# Mutating a minibinder against a cupin domain

The starting design is a 63-residue minibinder that lies across the strands of its target, a cupin type-2 domain-containing protein.

Starting design: LTAWERLFRRLFRAAPDPDEPVVLKNDEIRIERRRIGDRVAIVYIDDEGPDPLAVFPAAILDM

Target: MEPVQLYDFSQKVLFSPAARGEGFIKLSVTTGKKGARSVAHSHPRDEVTLTLKGEAILRAGGEEYRMTEGTAVRLPPGLDHTVEVISDEWVVVAAYCDECMLCRGPEGILTP

The binder's first helix sets W4, L7, F8 and L11 against a hydrophobic patch around target V48. Its first strand pairs with the target backbone, V22 with target R74 and L24 with target A72, while F56 rests against target L14 and L52. Residues belong to the binder unless marked as the target's.

All structures and changes in binding here come from computation, not measurement. Each design is made from, and compared with, the best so far, called the reference.

## L7D, E20D and L53F

Claim: the L7D, E20D, L53F design is predicted to bind better than the reference. Agree or disagree?

Result: Disagree; it is predicted to bind worse. No reliable placement emerges. Helix residue L7 originally meets target L50, so a charge there may be costly, but the loop and strand mutations could also contribute.

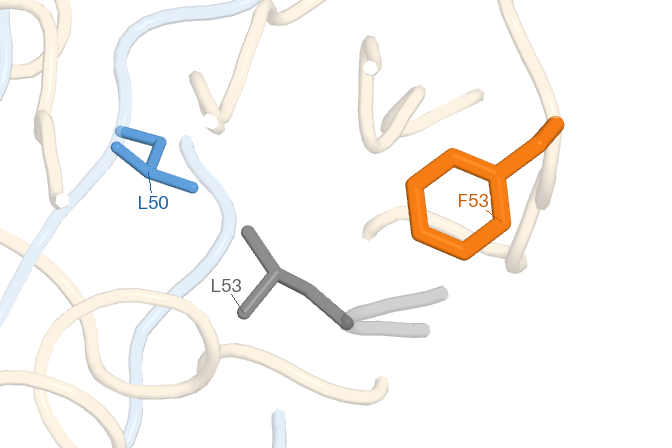
L53F laid onto the earlier pose beside target L50, with the old side chain gray, the new one orange and the target blue. Throughout, dashed lines are the polar contacts of just the one model drawn; the text counts only contacts that most of the models share.

## L7Y, V22Q and V23I

Do L7Y, V22Q and V23I leave predicted binding unchanged?

Result: No, it goes down. The complex becomes uncertain. These mutations alter both the helix and the pairing strand, where V22 meets target R74 and V23 meets target Y65 and V73, so none can be singled out.

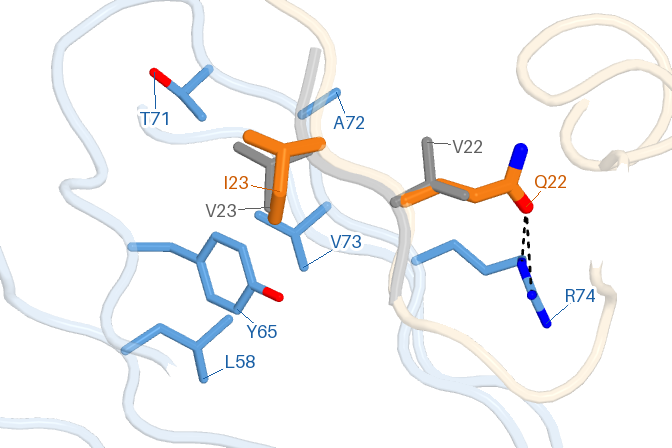
V23I and V22Q with target L58, Y65 and T71 through R74.

## K25R

Does K25R make this a weaker binder in the prediction?

Result: No, a stronger one is predicted. Both side chains hydrogen-bond from this loop to the backbone of target R66. Packing with target T71 is lost, as is that of L7 with target L50, so the contacts do not explain the gain. K25R is carried forward.

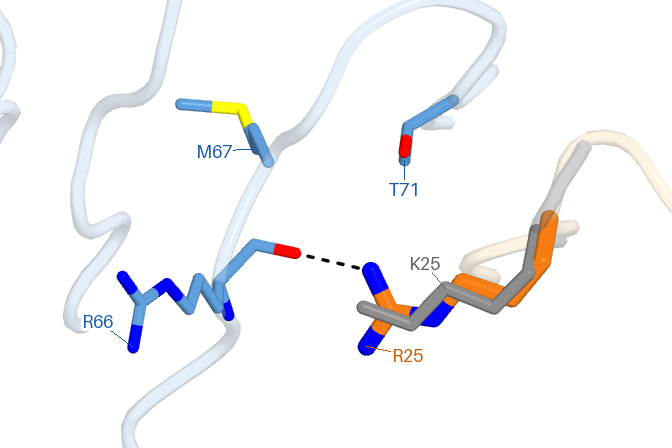
K25R with target R66, M67 and T71.

## V22T, N26P and I60L

Characterise the effect of V22T, N26P and I60L on binding.

Result: Favourable: predicted binding improves greatly. T22 keeps the backbone pairing with target R74 and adds a hydrogen bond to it, plausibly because threonine combines a strand-friendly shape with a hydroxyl. In the loops, P26 stays against target G70, while L60 leaves target K12 and V29 and only grazes target K53 and V91. The credit cannot be divided, and all three join the reference.

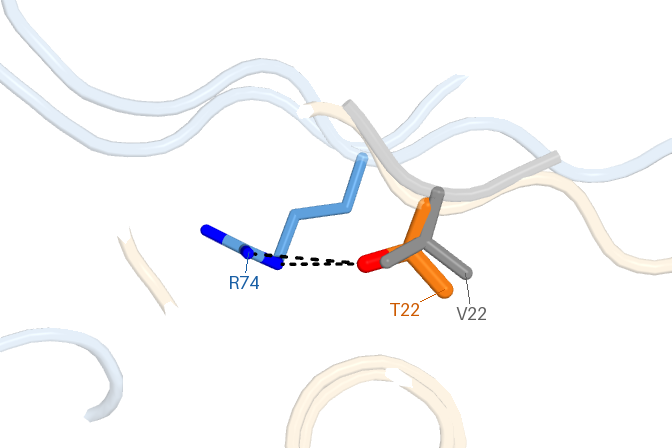
V22T with target R74.

## L7V, R9M and V23W

Identify the impact of L7V, R9M and V23W on binding strength.

Result: Predicted strength decreases. The shorter V7 scarcely reaches target V48, and position 9 has no lasting contact either way. W23 adds target V73 to its contact with target Y65, but R25 loses its hold on target R66 and T71. Either the helix or the strand change could be responsible.

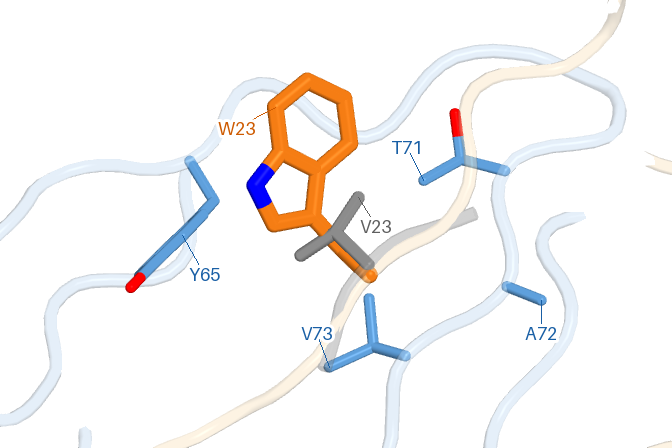
V23W with target Y65, T71, A72 and V73.

## L11P, F56D and L61Y

Claim: L11P, F56D and L61Y give a better predicted binder than the reference. Agree or disagree?

Result: Disagree; predicted binding is far worse. No convincing complex forms. Proline probably disrupts the helix where L11 covers target V48 and A72 through R74. Aspartate brings charge, and tyrosine bulk, to hydrophobic contacts around target L52. Any of these could do harm.

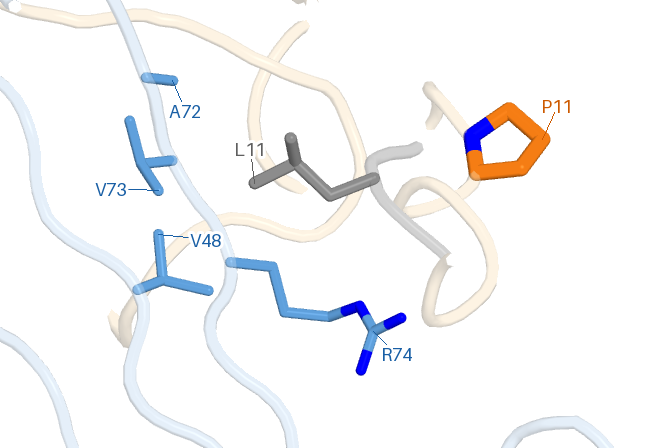
L11P laid onto the earlier pose, with target V48, A72, V73 and R74.

## L53F

Does L53F alone leave binding unchanged?

Result: No, computed binding goes down. In the fourth strand, leucine only brushes target L27 and L50. Phenylalanine settles against target L50, but W4 loses target V93, suggesting that the larger ring disturbs neighbouring packing.

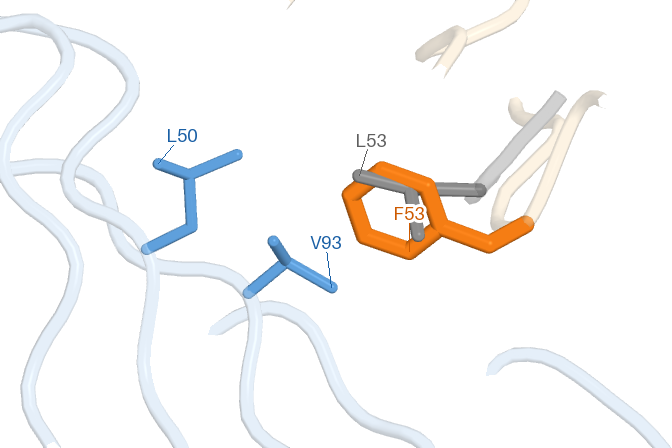
L53F with target L50 and V93.

## P18Q

Does P18Q weaken predicted binding?

Result: Yes, the model gives a weaker binder. The backbone of P18 hydrogen-bonds to target R74, whereas Q18 only skims it. E20 and T22 also each lose a hydrogen bond to that arginine. Proline's rigidity likely holds this loop in a shape that supports the network.

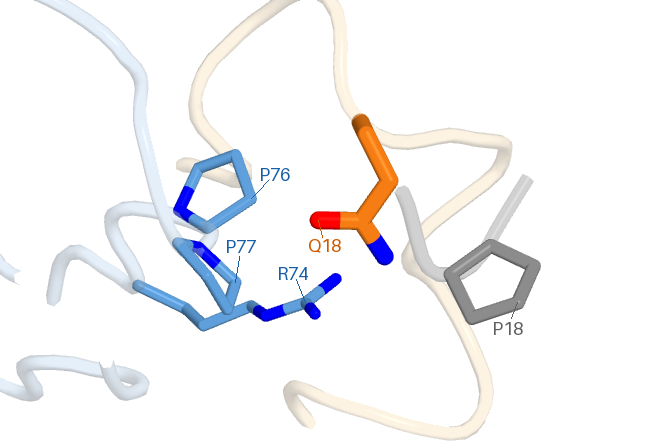
P18Q with target R74, P76 and P77, the old binder laid onto the new pose.

## F8L, L24N and I42M

Characterise the effect of F8L, L24N and I42M on binding.

Result: Unfavourable: predicted binding suffers badly. The binder cannot be placed with confidence. In the reference, F8 lies against target D46, V48 and L102, L24 pairs with target A72, and I42 meets target L52. With helix and strands changed together, the cause is unresolved.

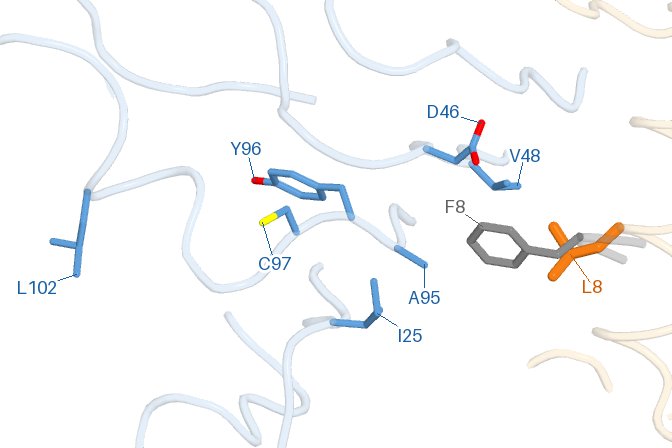
F8L among target residues including D46, V48 and L102.

## D19I

Identify the impact of D19I on binding strength.

Result: Predicted strength falls sharply. Either loop residue makes only glancing contact with target P76. The helix, however, loses W4's contacts with target L27 and A95 and L7's with target V48, although F12 gains the latter. Aspartate may support a loop shape that seats the helix.

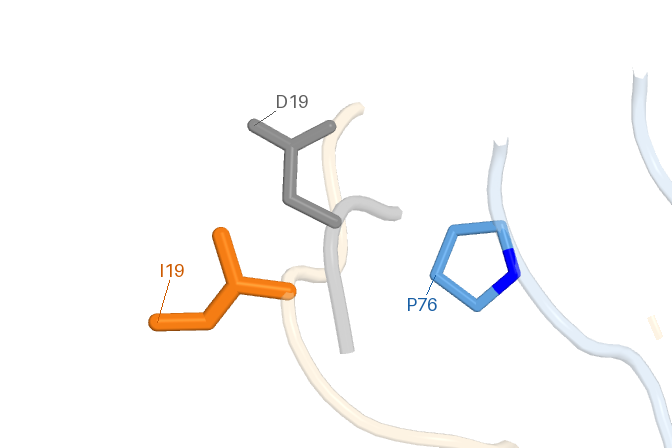
D19I with target P76.

## I42W

Claim: the I42W design is expected to bind better than the reference. Agree or disagree?

Result: Disagree; it is expected to bind worse. Isoleucine in the third strand fits against target L52, while tryptophan only grazes target L52 and E69. R33 also loses its hydrogen bond to the backbone of target L52. The ring seems too bulky here.

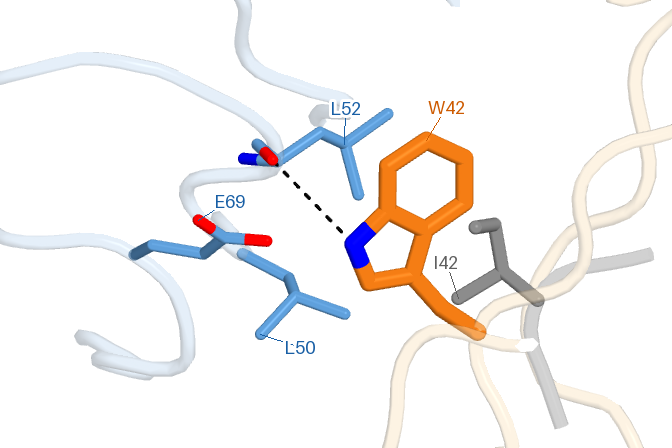
I42W with target L50, L52 and E69.

## F56K

Does F56K leave binding unchanged?

Result: No, predicted binding drops steeply. From the fourth strand, F56 fills a hydrophobic site formed by target L14, V29, L52 and V93. Lysine yields no dependable pose, probably because it removes the ring and puts charge among nonpolar groups. The earlier design containing F56D fits this reading.

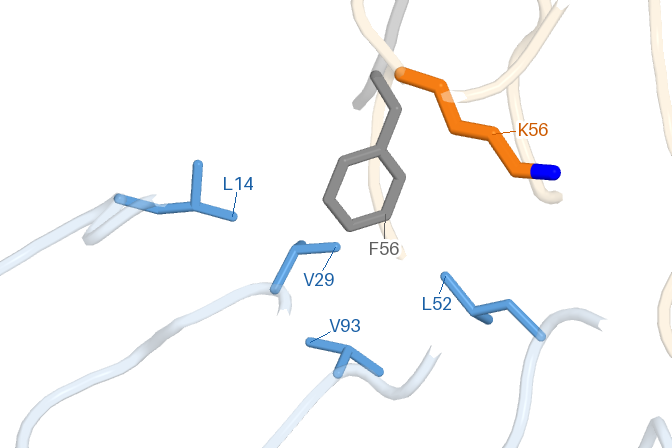
F56K with target L14, V29, L52 and V93.

## L61A

Does L61A make this a weaker binder in the model?

Result: Yes, it is predicted to be much weaker. Leucine reaches from the terminal loop to target L52 and V91, whereas alanine holds no stable contact. W4, L7 and R25 lose contacts too, suggesting that L61 helps anchor the whole binder.

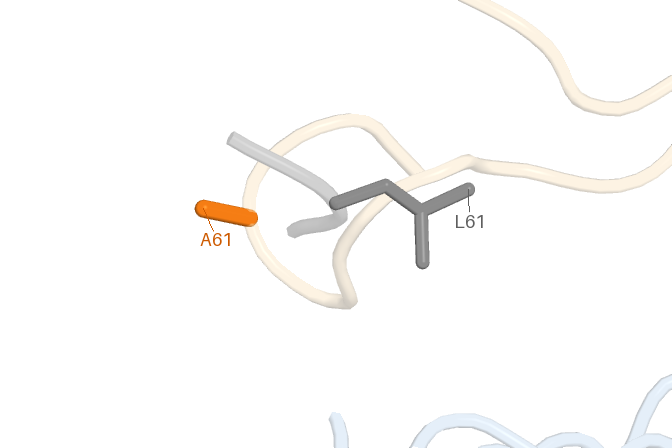
L61A, the old binder laid onto the new pose, with no target residue near enough to draw.

## F12R

Characterise the effect of F12R on binding.

Result: Favourable: modelled binding improves. Like phenylalanine, arginine at this helix position lies along target R74, but it adds a salt bridge to target D46. That attraction apparently outweighs having two positive charges close together. F12R joins the reference.

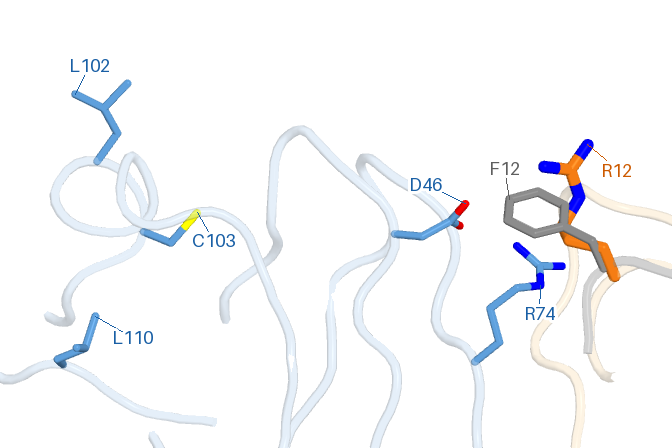
F12R with target D46, R74, L102, C103 and L110.

## R25L

Identify the impact of R25L on binding strength.

Result: Predicted strength is essentially unaffected. Leucine gives up hydrogen bonds to target T71 and the backbone of target R66, and merely brushes target G70. Those bonds may add little, perhaps because water competes for them. The reference keeps R25.

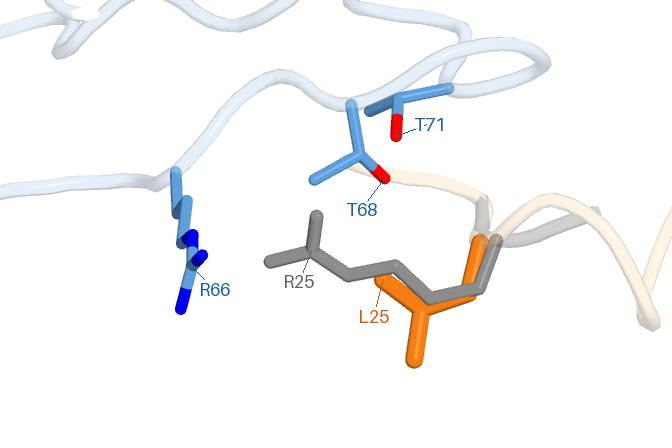
R25L with target R66, T68 and T71.

## E5D

Claim: E5D gives a better predicted binder than the reference. Agree or disagree?

Result: Disagree; the two are predicted to be about equal. Neither acid at this helix position steadily engages the target, and the contact shifts at F8 and R12 appear to matter little. E5 stays.

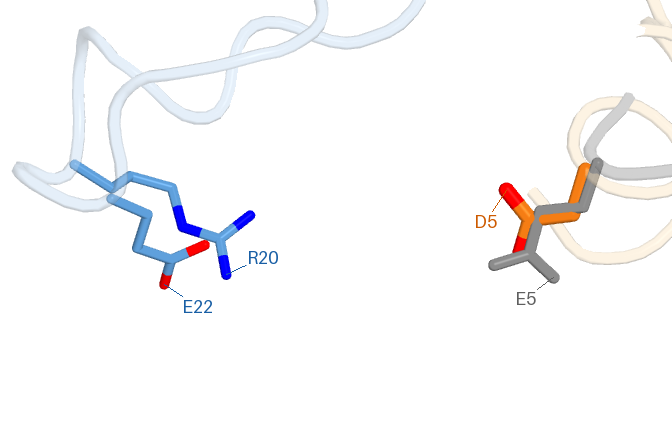
E5D with target R20 and E22.

## E5P

Does E5P leave binding unchanged?

Result: Yes, computed binding is about the same. Proline likewise makes no persistent contact. It is probably tolerated because it sits near the start of the helix, where its missing backbone NH matters less. The reference is unchanged.

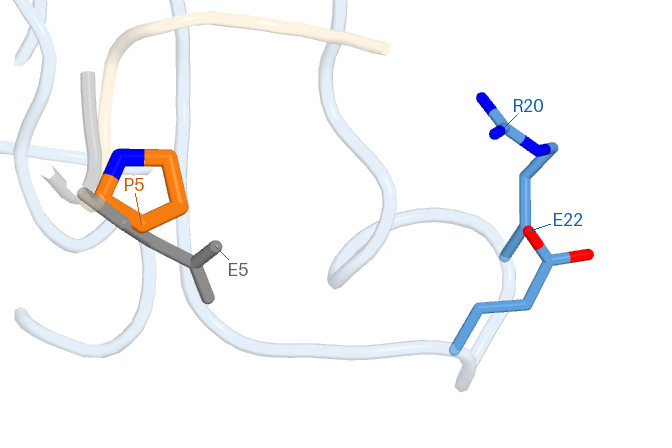
E5P with target R20 and E22.

## V23Y

Does V23Y weaken predicted binding?

Result: No, the prediction is roughly unchanged. Tyrosine keeps the strand's contact with target Y65, reaches target R66 and T71, and hydrogen-bonds to the backbone of target R66. Lost contacts, including L11 with target V73 and P21 with target P76, may offset these gains. V23 stays.

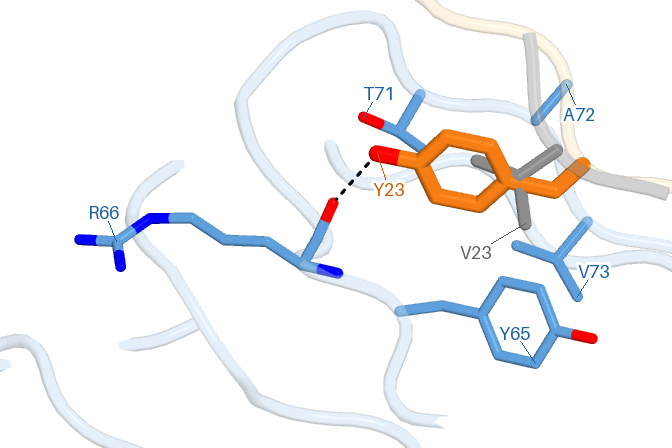
V23Y with target Y65, R66, T71, A72 and V73.

## The final design

The best design carries F12R, V22T, K25R, N26P and I60L, and is predicted to bind far better than the start, with a confidently modelled interface.

Final sequence: LTAWERLFRRLRRAAPDPDEPTVLRPDEIRIERRRIGDRVAIVYIDDEGPDPLAVFPAALLDM

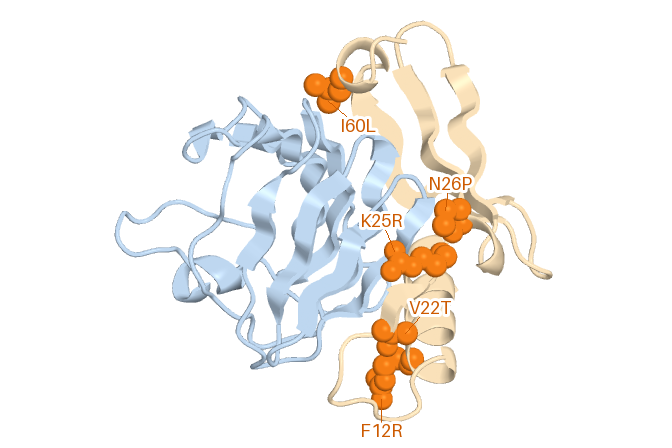
The final complex, with the target pale blue, the binder pale orange and side chains that differ from the start as orange spheres.

## What this target wants

The predictions favour hydrophobic side chains of fitting size across the target's strands. The clearest cases are F56, L61 and I42 around target L52. W4, L7, F8 and L11 cover the patch around target V48, though none is mutated alone.

Polar contacts centre on target R74. The favoured design pairs T22 and L24 with the target backbone, keeps P18 and D19 in the preceding loop, and offers R12 to target D46. T22, P26 and L60 are supported only as a group. Position 5 tolerates aspartate or proline, 23 tyrosine, and 25 leucine in place of arginine.

The predictions disfavour charge at 56, truncation at 61, large rings at 42 or 53, and the replacements tried at 18 and 19. An added contact is no guarantee of better predicted binding, since others may be lost elsewhere.